Substitutions in a minibinder against a Piromyces finnis protein

The target was the nucleotide-diphospho-sugar transferase domain-containing protein of Piromyces finnis, or possibly one domain of it.

Target sequence: MFYNDIESNSIDENAISEIYQYAKIHKYNLKLNKNVYNKDKSIYYMKLSVILETIVEGLKKKNYDWVFWVNSDVSITNPGIKLETFLPTDENVHFLASSDNDGLNDGVFFIRVHPWSYDILLNAFSYSHYNKGKFLKFAEQTCLNNILSDESHKDHYVIVPNEWFNVNFDDRKKGDFIVHFKDIEFKNEKAMNLRKEINNEWYEASNNKDLRKEVLDYYQKSRSSQSHGGVFKEINYDNKKKL

Starting minibinder: NMLEELRDVLRRLLRLIKRQRETGIADEEEILEIEQEVKELQKRFRRQGPGDTEERREEAALISDLFTIIRLAKALA

This is the structural model for those sequences.
């Protein structure tokens, strides 16, 4: 998880506490990163460099096979759900994320420790330097989306249902694993109110065994039956860069 | 101009890393050659001082990014 200087009772402070406890419960390796300042890049590009460094370490040490990225604007609403529940059996699949109306949602995703993943993230990190005419409306997310839209990559990722680990706040239901507060107002208030909704009935509304069956069935679907037709499409925003 | 030179170095560096991914073999000599080119470009950047603020920001960012990518490439070697 990537974080900045954190103010008390913010959604970011709560997300850091939640991910720390979640990793402890399941004995996952947790990396919380201070803002690594690149004075000429936004905090969103620092995300790419942190994940790149984590993948490089994993390629050398070979002590973990996947990285799970979580933005700080989330709530872990069902910490009993395990990350392994979502992993594919296909060794050629290296990237798992959901999509919305703006294509890739990279607020919560899985990326395999693999040379392909390093190449994808590196190209995203450097994307703006060789695509100066493009409006990067959502920063690194737009970069990743447009890189993945190249057909050479389609067998290496899966667009998964939002419900698995990246559900929008307004679409939340009992049992959901992670609620993402993307593009909504009053995130702190809504996150606080959501915590009041979470109880044992929520935790019991989903379990790893039944979810794993659903996940495996989904991976067997044809791409046309998968979320958003199973492929990311290049998005070229026509709005000129505003200053 | 300097931006075009920096972009050419970036393309060369990205191709090098892709070859390393595909073959599993690092070309340490080429990494060091690219690093030296970036160091020379950085020296030229510093000698020019302040100029067009937007272009200078792009040059500074690209130089910083090139060093980051070189460090990552060395770590994989």
């Amino acid at each position: 998880m990537f974080y900045n200087d954190i103010e008390s009772n913010s959604i970011d402070e709560n997300a850091i506490s939640e991910i720390y406890q979640y990793a402890k419960i399941h004995k996952y390796n947790l990396k919380l990163n201070k803002n690594v300042y690149n004075k000429d890049k936004s905090i969103y590009y620092m995300k790419l460099s942190v994940i790149l460094e984590t993948i490089v370490e994993g390629l050398k040490k070979k002590n973990y096979d996947w990285v799970f990225w979580v933005n700080s604007d989330v709530s872990i609403t069902n910490p009993g759900i395990k990350l392994e529940t979502f992993l594919p059996t296909d060794e050629n699949v290296h990237f798992l994320a959901s999509s919305d109306n703006d294509g890739l949602n990279d607020g919560v995703f899985f990326i395999r420790v693999h040379p392909w993943s390093y190449d994808i993230l590196l190209n995203a990190f450097s994307y703006s330097h060789y695509n100066k005419g493009k409006f990067l409306k959502f920063a690194e997310q737009t970069c990743l989306n447009n890189i993945l839209s190249d057909e050479s990559h389609k067998d290496h990722y899966v667009i998964v249902p939002n419900e698995w680990f990246n559900v929008n706040f307004d679409d939340r239901k009992k049992g959901d694993f992670i609620v993402h507060f993307k593009d909504i107002e009053f995130k702190n208030e809504k996150a606080m109110n959501l915590r009041k909704e979470i109880n044992n009935e929520w935790y019991e509304a989903s379990n790893n065994k039944d979810l794993r069956k659903e996940v495996l069935d989904y991976y067997q679907k044809s791409r046309s039956s998968q979320s958003h037709g199973g492929v990311f499409k290049e998005i070229n925003y026509d709005n000129k860069k505003k200053l | 101009n300097m931006l075009e030179e920096l972009r050419d170095v970036l393309r060369r560096l990205l191709r090098l890393i892709k070859r390393q991914r595909e073959t599993g073999i690092a070309d340490e000599e080429e990494i060091l050659e690219i690093e030296q080119e970036v160091k020379e470009l950085q020296k030229r950047f510093r000698r020019q001082g302040p100029g067009d603020t937007e272009e200078r920001r792009e040059e500074a960012a690209l130089i910083s990014d090139l060093f980051t990518i070189i460090r990552l490439a060395k770590a994989l070697a």

All structures and all verdicts on binding came from computed predictions of the interface, and none was measured.

Trial 1. With E58→Q/I69→L, the binder was predicted to bind less readily than the starting design, which remained the baseline. Both positions lay in the binder's third helix, where E58 had formed a salt bridge with target K132 and I69 had rested against target L122 and F125. Glutamine removed the charge, and leucine moved the branch point of a hydrophobic side chain. The variant could not be placed reliably on the target, and the loss could not be assigned to either substitution.

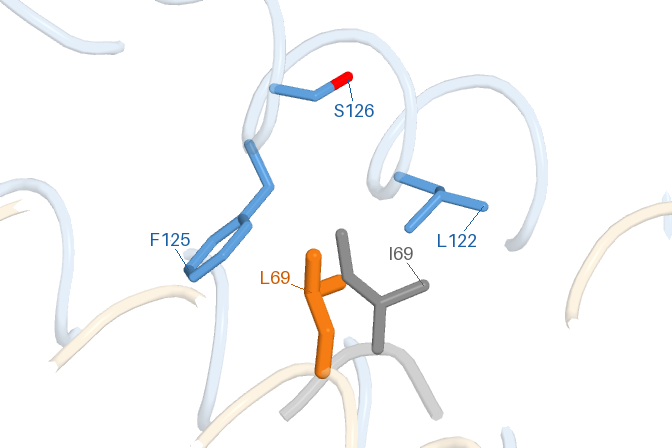
The I69→L substitution near target L122, F125 and S126, with the old side chain in gray, the new one in orange and target residues in blue. Here and below, any dashes link polar atoms that lie close in one sampled model; the text counts only contacts that most of the models share.

Trial 2. The binder was altered by L10→T, and its predicted grip loosened greatly. In the first helix, L10 had lain against target S126, H129 and Y130. No dependable bound structure emerged, but threonine, being shorter and more polar, probably covered those two rings poorly. The baseline was unchanged.

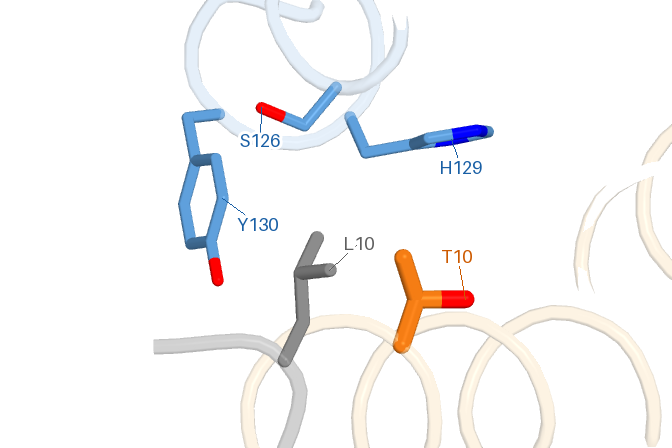
The L10→T substitution beside target S126, H129 and Y130.

Trial 3. Relative to the baseline, L62→I made a poorer predicted binder and was dropped. L62, in the third helix, had touched target H129. Isoleucine has the same size but branches next to the backbone, which may have hindered its fit to the ring or strained the helix. The variant's placement was too uncertain to check this.

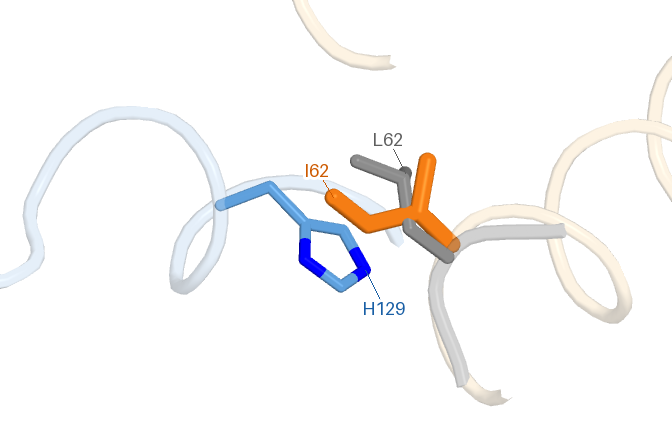
The L62→I substitution beside target H129.

Trial 4. The L10→F variant underperformed the baseline in the prediction and was set aside. It too lacked a reliable position on the target. Since phenylalanine was less damaging than threonine but still inferior to leucine, the surface at target S126, H129 and Y130 appeared to suit a hydrophobic side chain of moderate size.

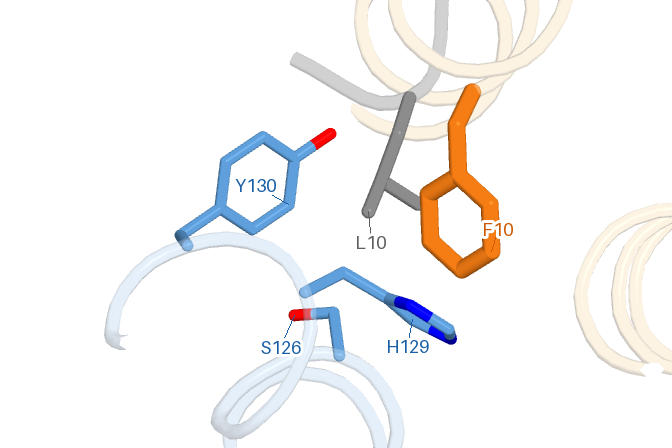
The L10→F substitution beside target S126, H129 and Y130.

Trial 5. After T68→F, the binder was expected to bind more readily, and this variant became the baseline. From the third helix, threonine had reached only target F125. Phenylalanine kept that contact and extended to S49, L52 and E53 on another target helix. Covering this wider surface probably outweighed two losses elsewhere: the contact of binder L10 with target S126, and the salt bridge from binder D65 to target K41.

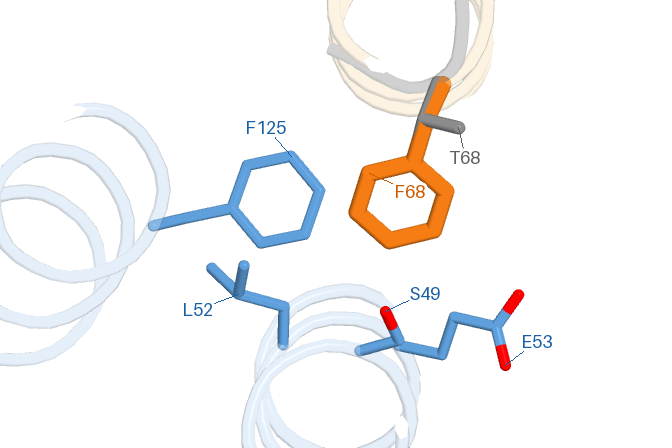
The T68→F substitution among target S49, L52, E53 and F125.

Trial 6. The substitution I17→S tightened the modelled grip and was carried forward. In the first helix, isoleucine had leaned on target Y118 and L122, whereas serine formed a hydrogen bond with target D119. Binder L10 regained target S126 and binder R21 reached target W116, although the backbone of binder A75 lost its hydrogen bond to target K60. A small polar residue may have suited the nearby carboxylate and let the helix settle more comfortably.

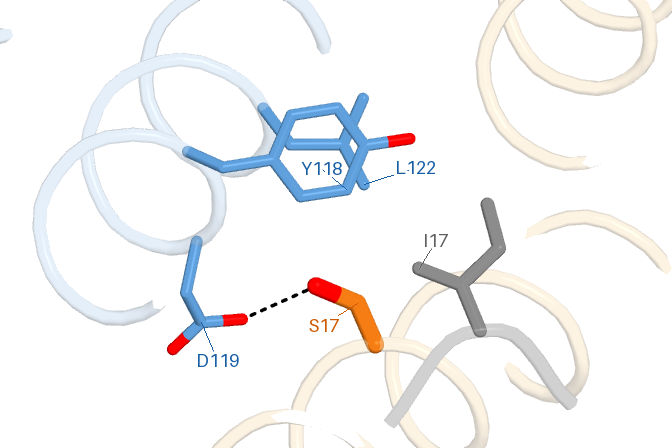
The I17→S substitution near target Y118, D119 and L122.

Trial 7. Against the new baseline, F68→T gave a weaker predicted binder. The restored threonine again touched only target F125, leaving S49, L52 and E53 beyond its reach. This reversal supported the value of the ring even with serine at binder position 17, and F68 was kept.

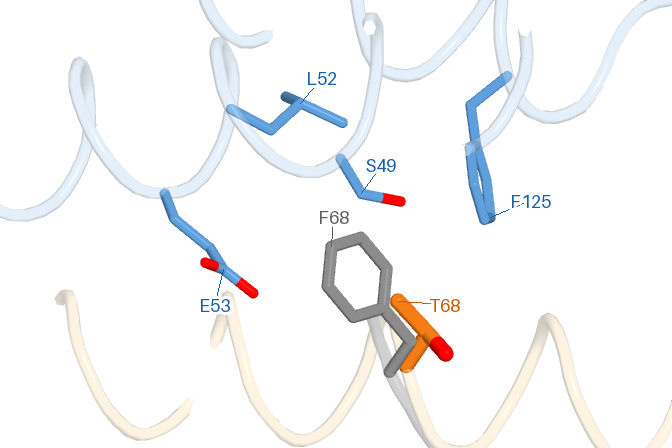
The F68→T substitution among target S49, L52, E53 and F125.

Trial 8. The S17→L variant was computed to fall short of the baseline, so serine stayed. Leucine gave up the hydrogen bond to target D119 and only grazed target Y118 and L122. The contacts of binder L10 with target S126 and binder R21 with target W116 also disappeared. Both isoleucine and leucine had now trailed serine, suggesting that hydrophobic bulk was unhelpful here.

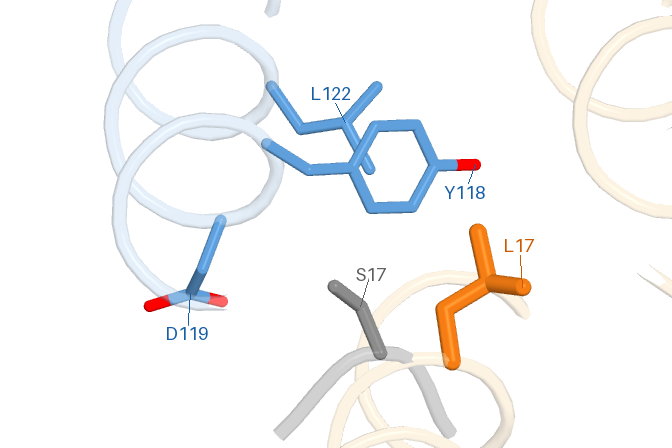
The S17→L substitution near target Y118, D119 and L122.

Trial 9. With L62→F, the binder was predicted to bind much as before, and the baseline stood. Phenylalanine met target H129 as leucine had, without finding further partners. Its acceptance suggested that isoleucine's earlier difficulty lay in its branching. The hydrogen bond from binder S17 to target D119 vanished at no evident cost, so that bond alone was unlikely to explain serine's advantage.

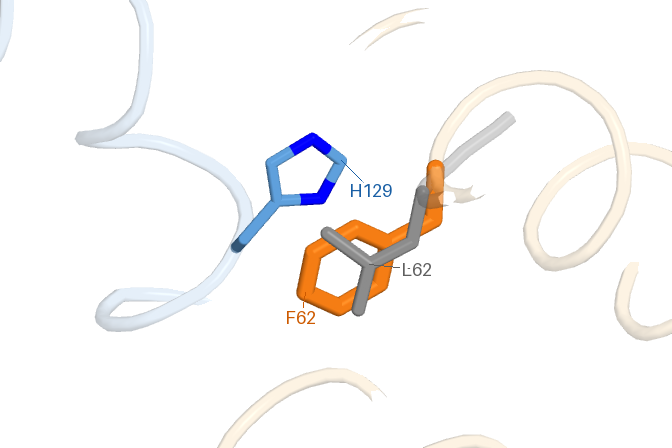
The L62→F substitution beside target H129.

Trial 10. The pair L62→F/L76→E loosened the predicted grip and was not retained. Binder F62 still touched target H129. At the end of the third helix, L76 had nestled against target V56, L59 and Y118, but glutamate kept only Y118. Several first-helix contacts also shifted or disappeared. Because L62→F alone had been neutral, the likely cause was the charge placed against a hydrophobic patch.

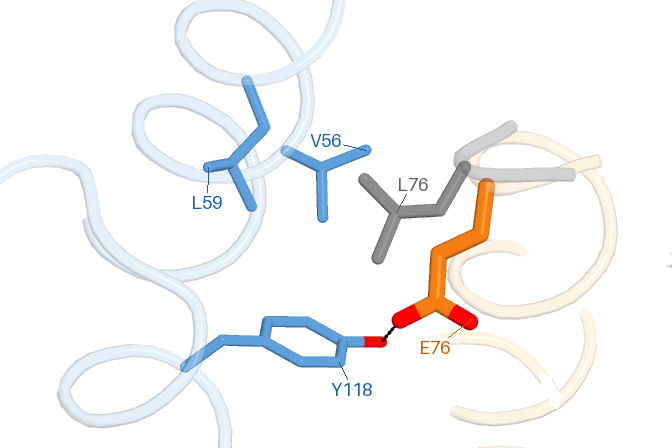
The L76→E substitution near target V56, L59 and Y118.

Trial 11. Compared with the baseline, S17→D/D65→E produced a poorer binder in the prediction and was discarded. Binder D17 contacted and hydrogen-bonded to target Y118, leaving serine's partner D119, whose like charge may have repelled it. In the third helix, E65 preserved aspartate's contact with target F125 and its hydrogen bond to H129, while also lying against that histidine. Binder R7 moved close to the similarly charged target K132. The separate effects of the two substitutions remained unresolved.

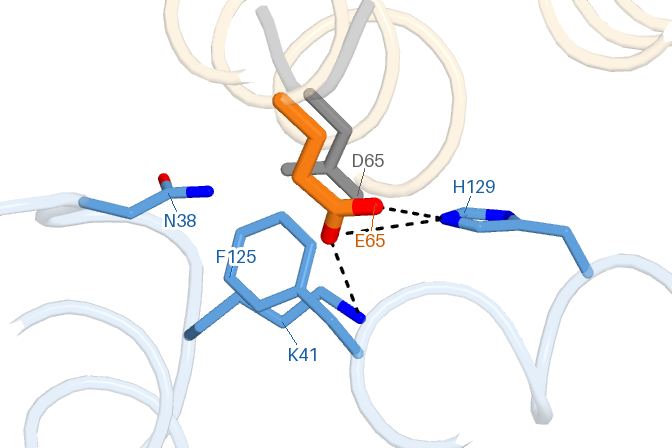
The D65→E substitution near target N38, K41, F125 and H129.

Trial 12. The R11→I/R71→A variant was predicted to perform about like the baseline, which was kept. In the first helix, R11 had touched target Y130 and hydrogen-bonded to it through the backbone, and in the third, R71 had formed a salt bridge with target E53. Neither replacement made a lasting contact, and binder R7 and L10 also lost interactions with Y130. The contacts did not explain why so much loss mattered so little, though exposed salt bridges often contribute only modestly.

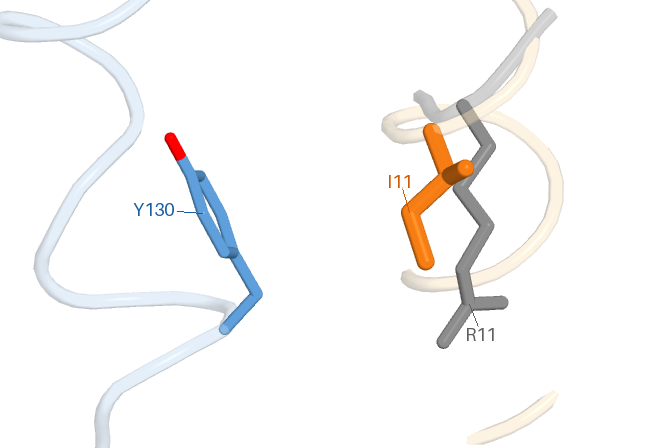
The R11→I substitution near target Y130.

Trial 13. Carrying L76→M, the binder was expected to bind about as readily as before, and leucine was retained. Methionine reached the same target residues, V56, L59 and Y118. Taken with the glutamate variant, this suggested that the patch needed a hydrophobic partner but allowed some freedom of shape.

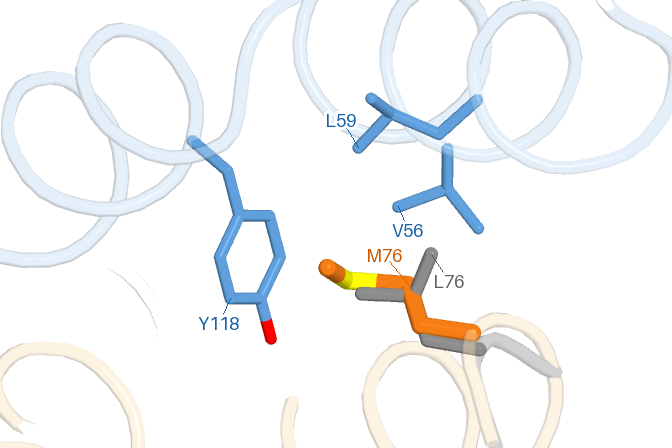
The L76→M substitution near target V56, L59 and Y118.

Trial 14. The binder was altered by R21→V/F68→Y, which strengthened its predicted hold and established a new baseline. In the first helix, R21 had contacted target P115, W116 and D119, forming a salt bridge with the last; valine instead sat against P115 and Y118. Binder Y68 no longer touched target L52 but kept S49, E53 and F125, and added hydrogen bonds to E53 and the backbone of S49. Binder K18 reached target D119 and binder A75 recovered its bond to target K60, while the S17 bond to target D119 and the R71 bridge to target E53 were lost. Both the compact hydrophobic contact and the tyrosine hydroxyl were plausible contributors, but neither was tested alone.

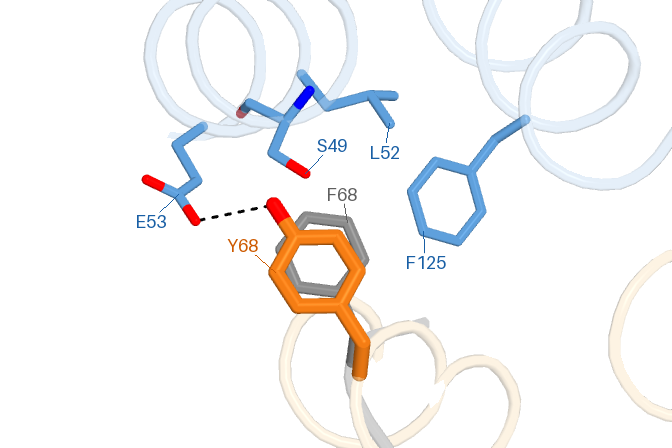
The F68→Y substitution among target S49, L52, E53 and F125.

Trial 15. Relative to this baseline, Y68→P made a worse predicted binder and was rejected. Proline touched only target F125, forfeiting the contacts and hydrogen bonds with target S49 and E53. Binder R7 also lost its hydrogen bond to the backbone of target H129. As with threonine, short reach probably mattered, and proline's missing backbone amide hydrogen may additionally have disturbed the third helix.

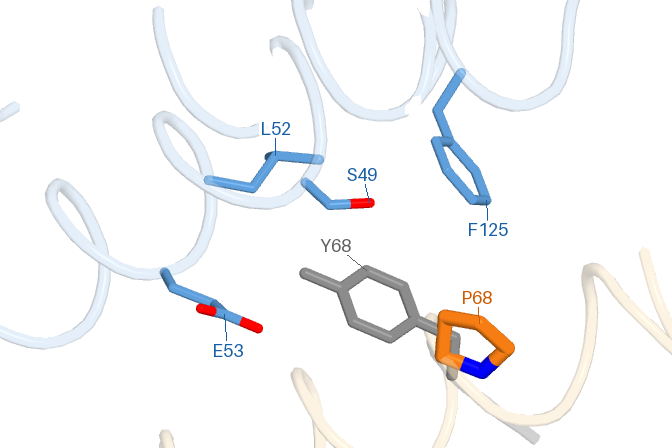
The Y68→P substitution among target S49, L52, E53 and F125.

Trial 16. The V21→W/Y68→Q variant fell far below the baseline in the prediction and was not adopted. Binder W21 kept target P115 and reached W116 and H153, but left Y118. Binder Q68 hydrogen-bonded to target S49 and touched F125, but lost E53. Binder K18 also parted from target D119. Tryptophan's bulk may have displaced the first helix, and glutamine lacked tyrosine's broad ring, but the share due to each was unknown.

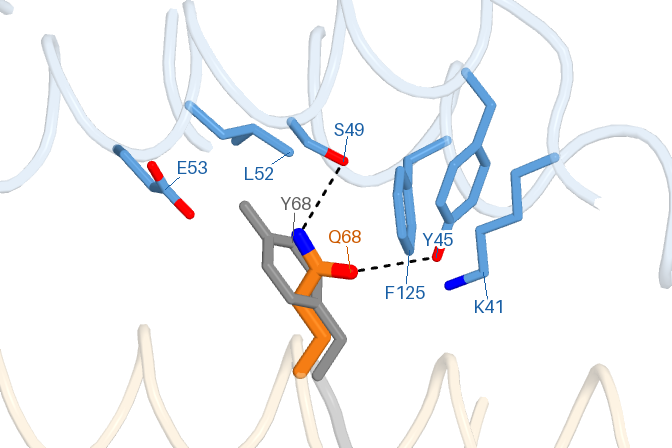
The Y68→Q substitution near target K41, Y45, S49, L52, E53 and F125.

The best design overall was that of trial 14, which differed from the start by I17→S/R21→V/T68→Y. It was predicted to bind far better than the starting design, and its interface was modelled with confidence.

Final minibinder: NMLEELRDVLRRLLRLSKRQVETGIADEEEILEIEQEVKELQKRFRRQGPGDTEERREEAALISDLFYIIRLAKALA

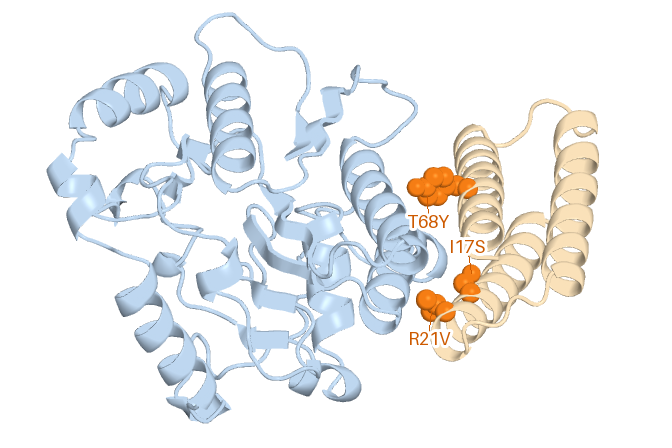
The whole final complex, with the target in pale blue, the binder in pale orange and the side chains that differ from the start as orange spheres.

The predictions favored a binder whose first and third helices covered the target's helical surface with well-fitted hydrophobic side chains. The clearest preference was for an aromatic residue at binder position 68, spanning target S49, E53 and F125, with tyrosine also supplying hydrogen bonds. Leucine was preferred at position 10 against target H129 and Y130, leucine or phenylalanine at 62 against target H129, and leucine or methionine at 76 against target V56, L59 and Y118. Small, polar serine suited position 17, while valine at 21 was favored only as tested, together with Y68. Binder E58, D65 and I69 remained in the best design, meeting target K132, H129 and F125 respectively, although their individual importance was not isolated.

The predictions disfavored threonine or phenylalanine at binder position 10, bulky aliphatic residues at 17, isoleucine at 62, threonine or proline at 68, and probably a negative charge at 76. The combinations Q58 with L69, D17 with E65 and especially W21 with Q68 were also unfavorable, whereas the arginines at 11 and 71 could be replaced together with little predicted effect.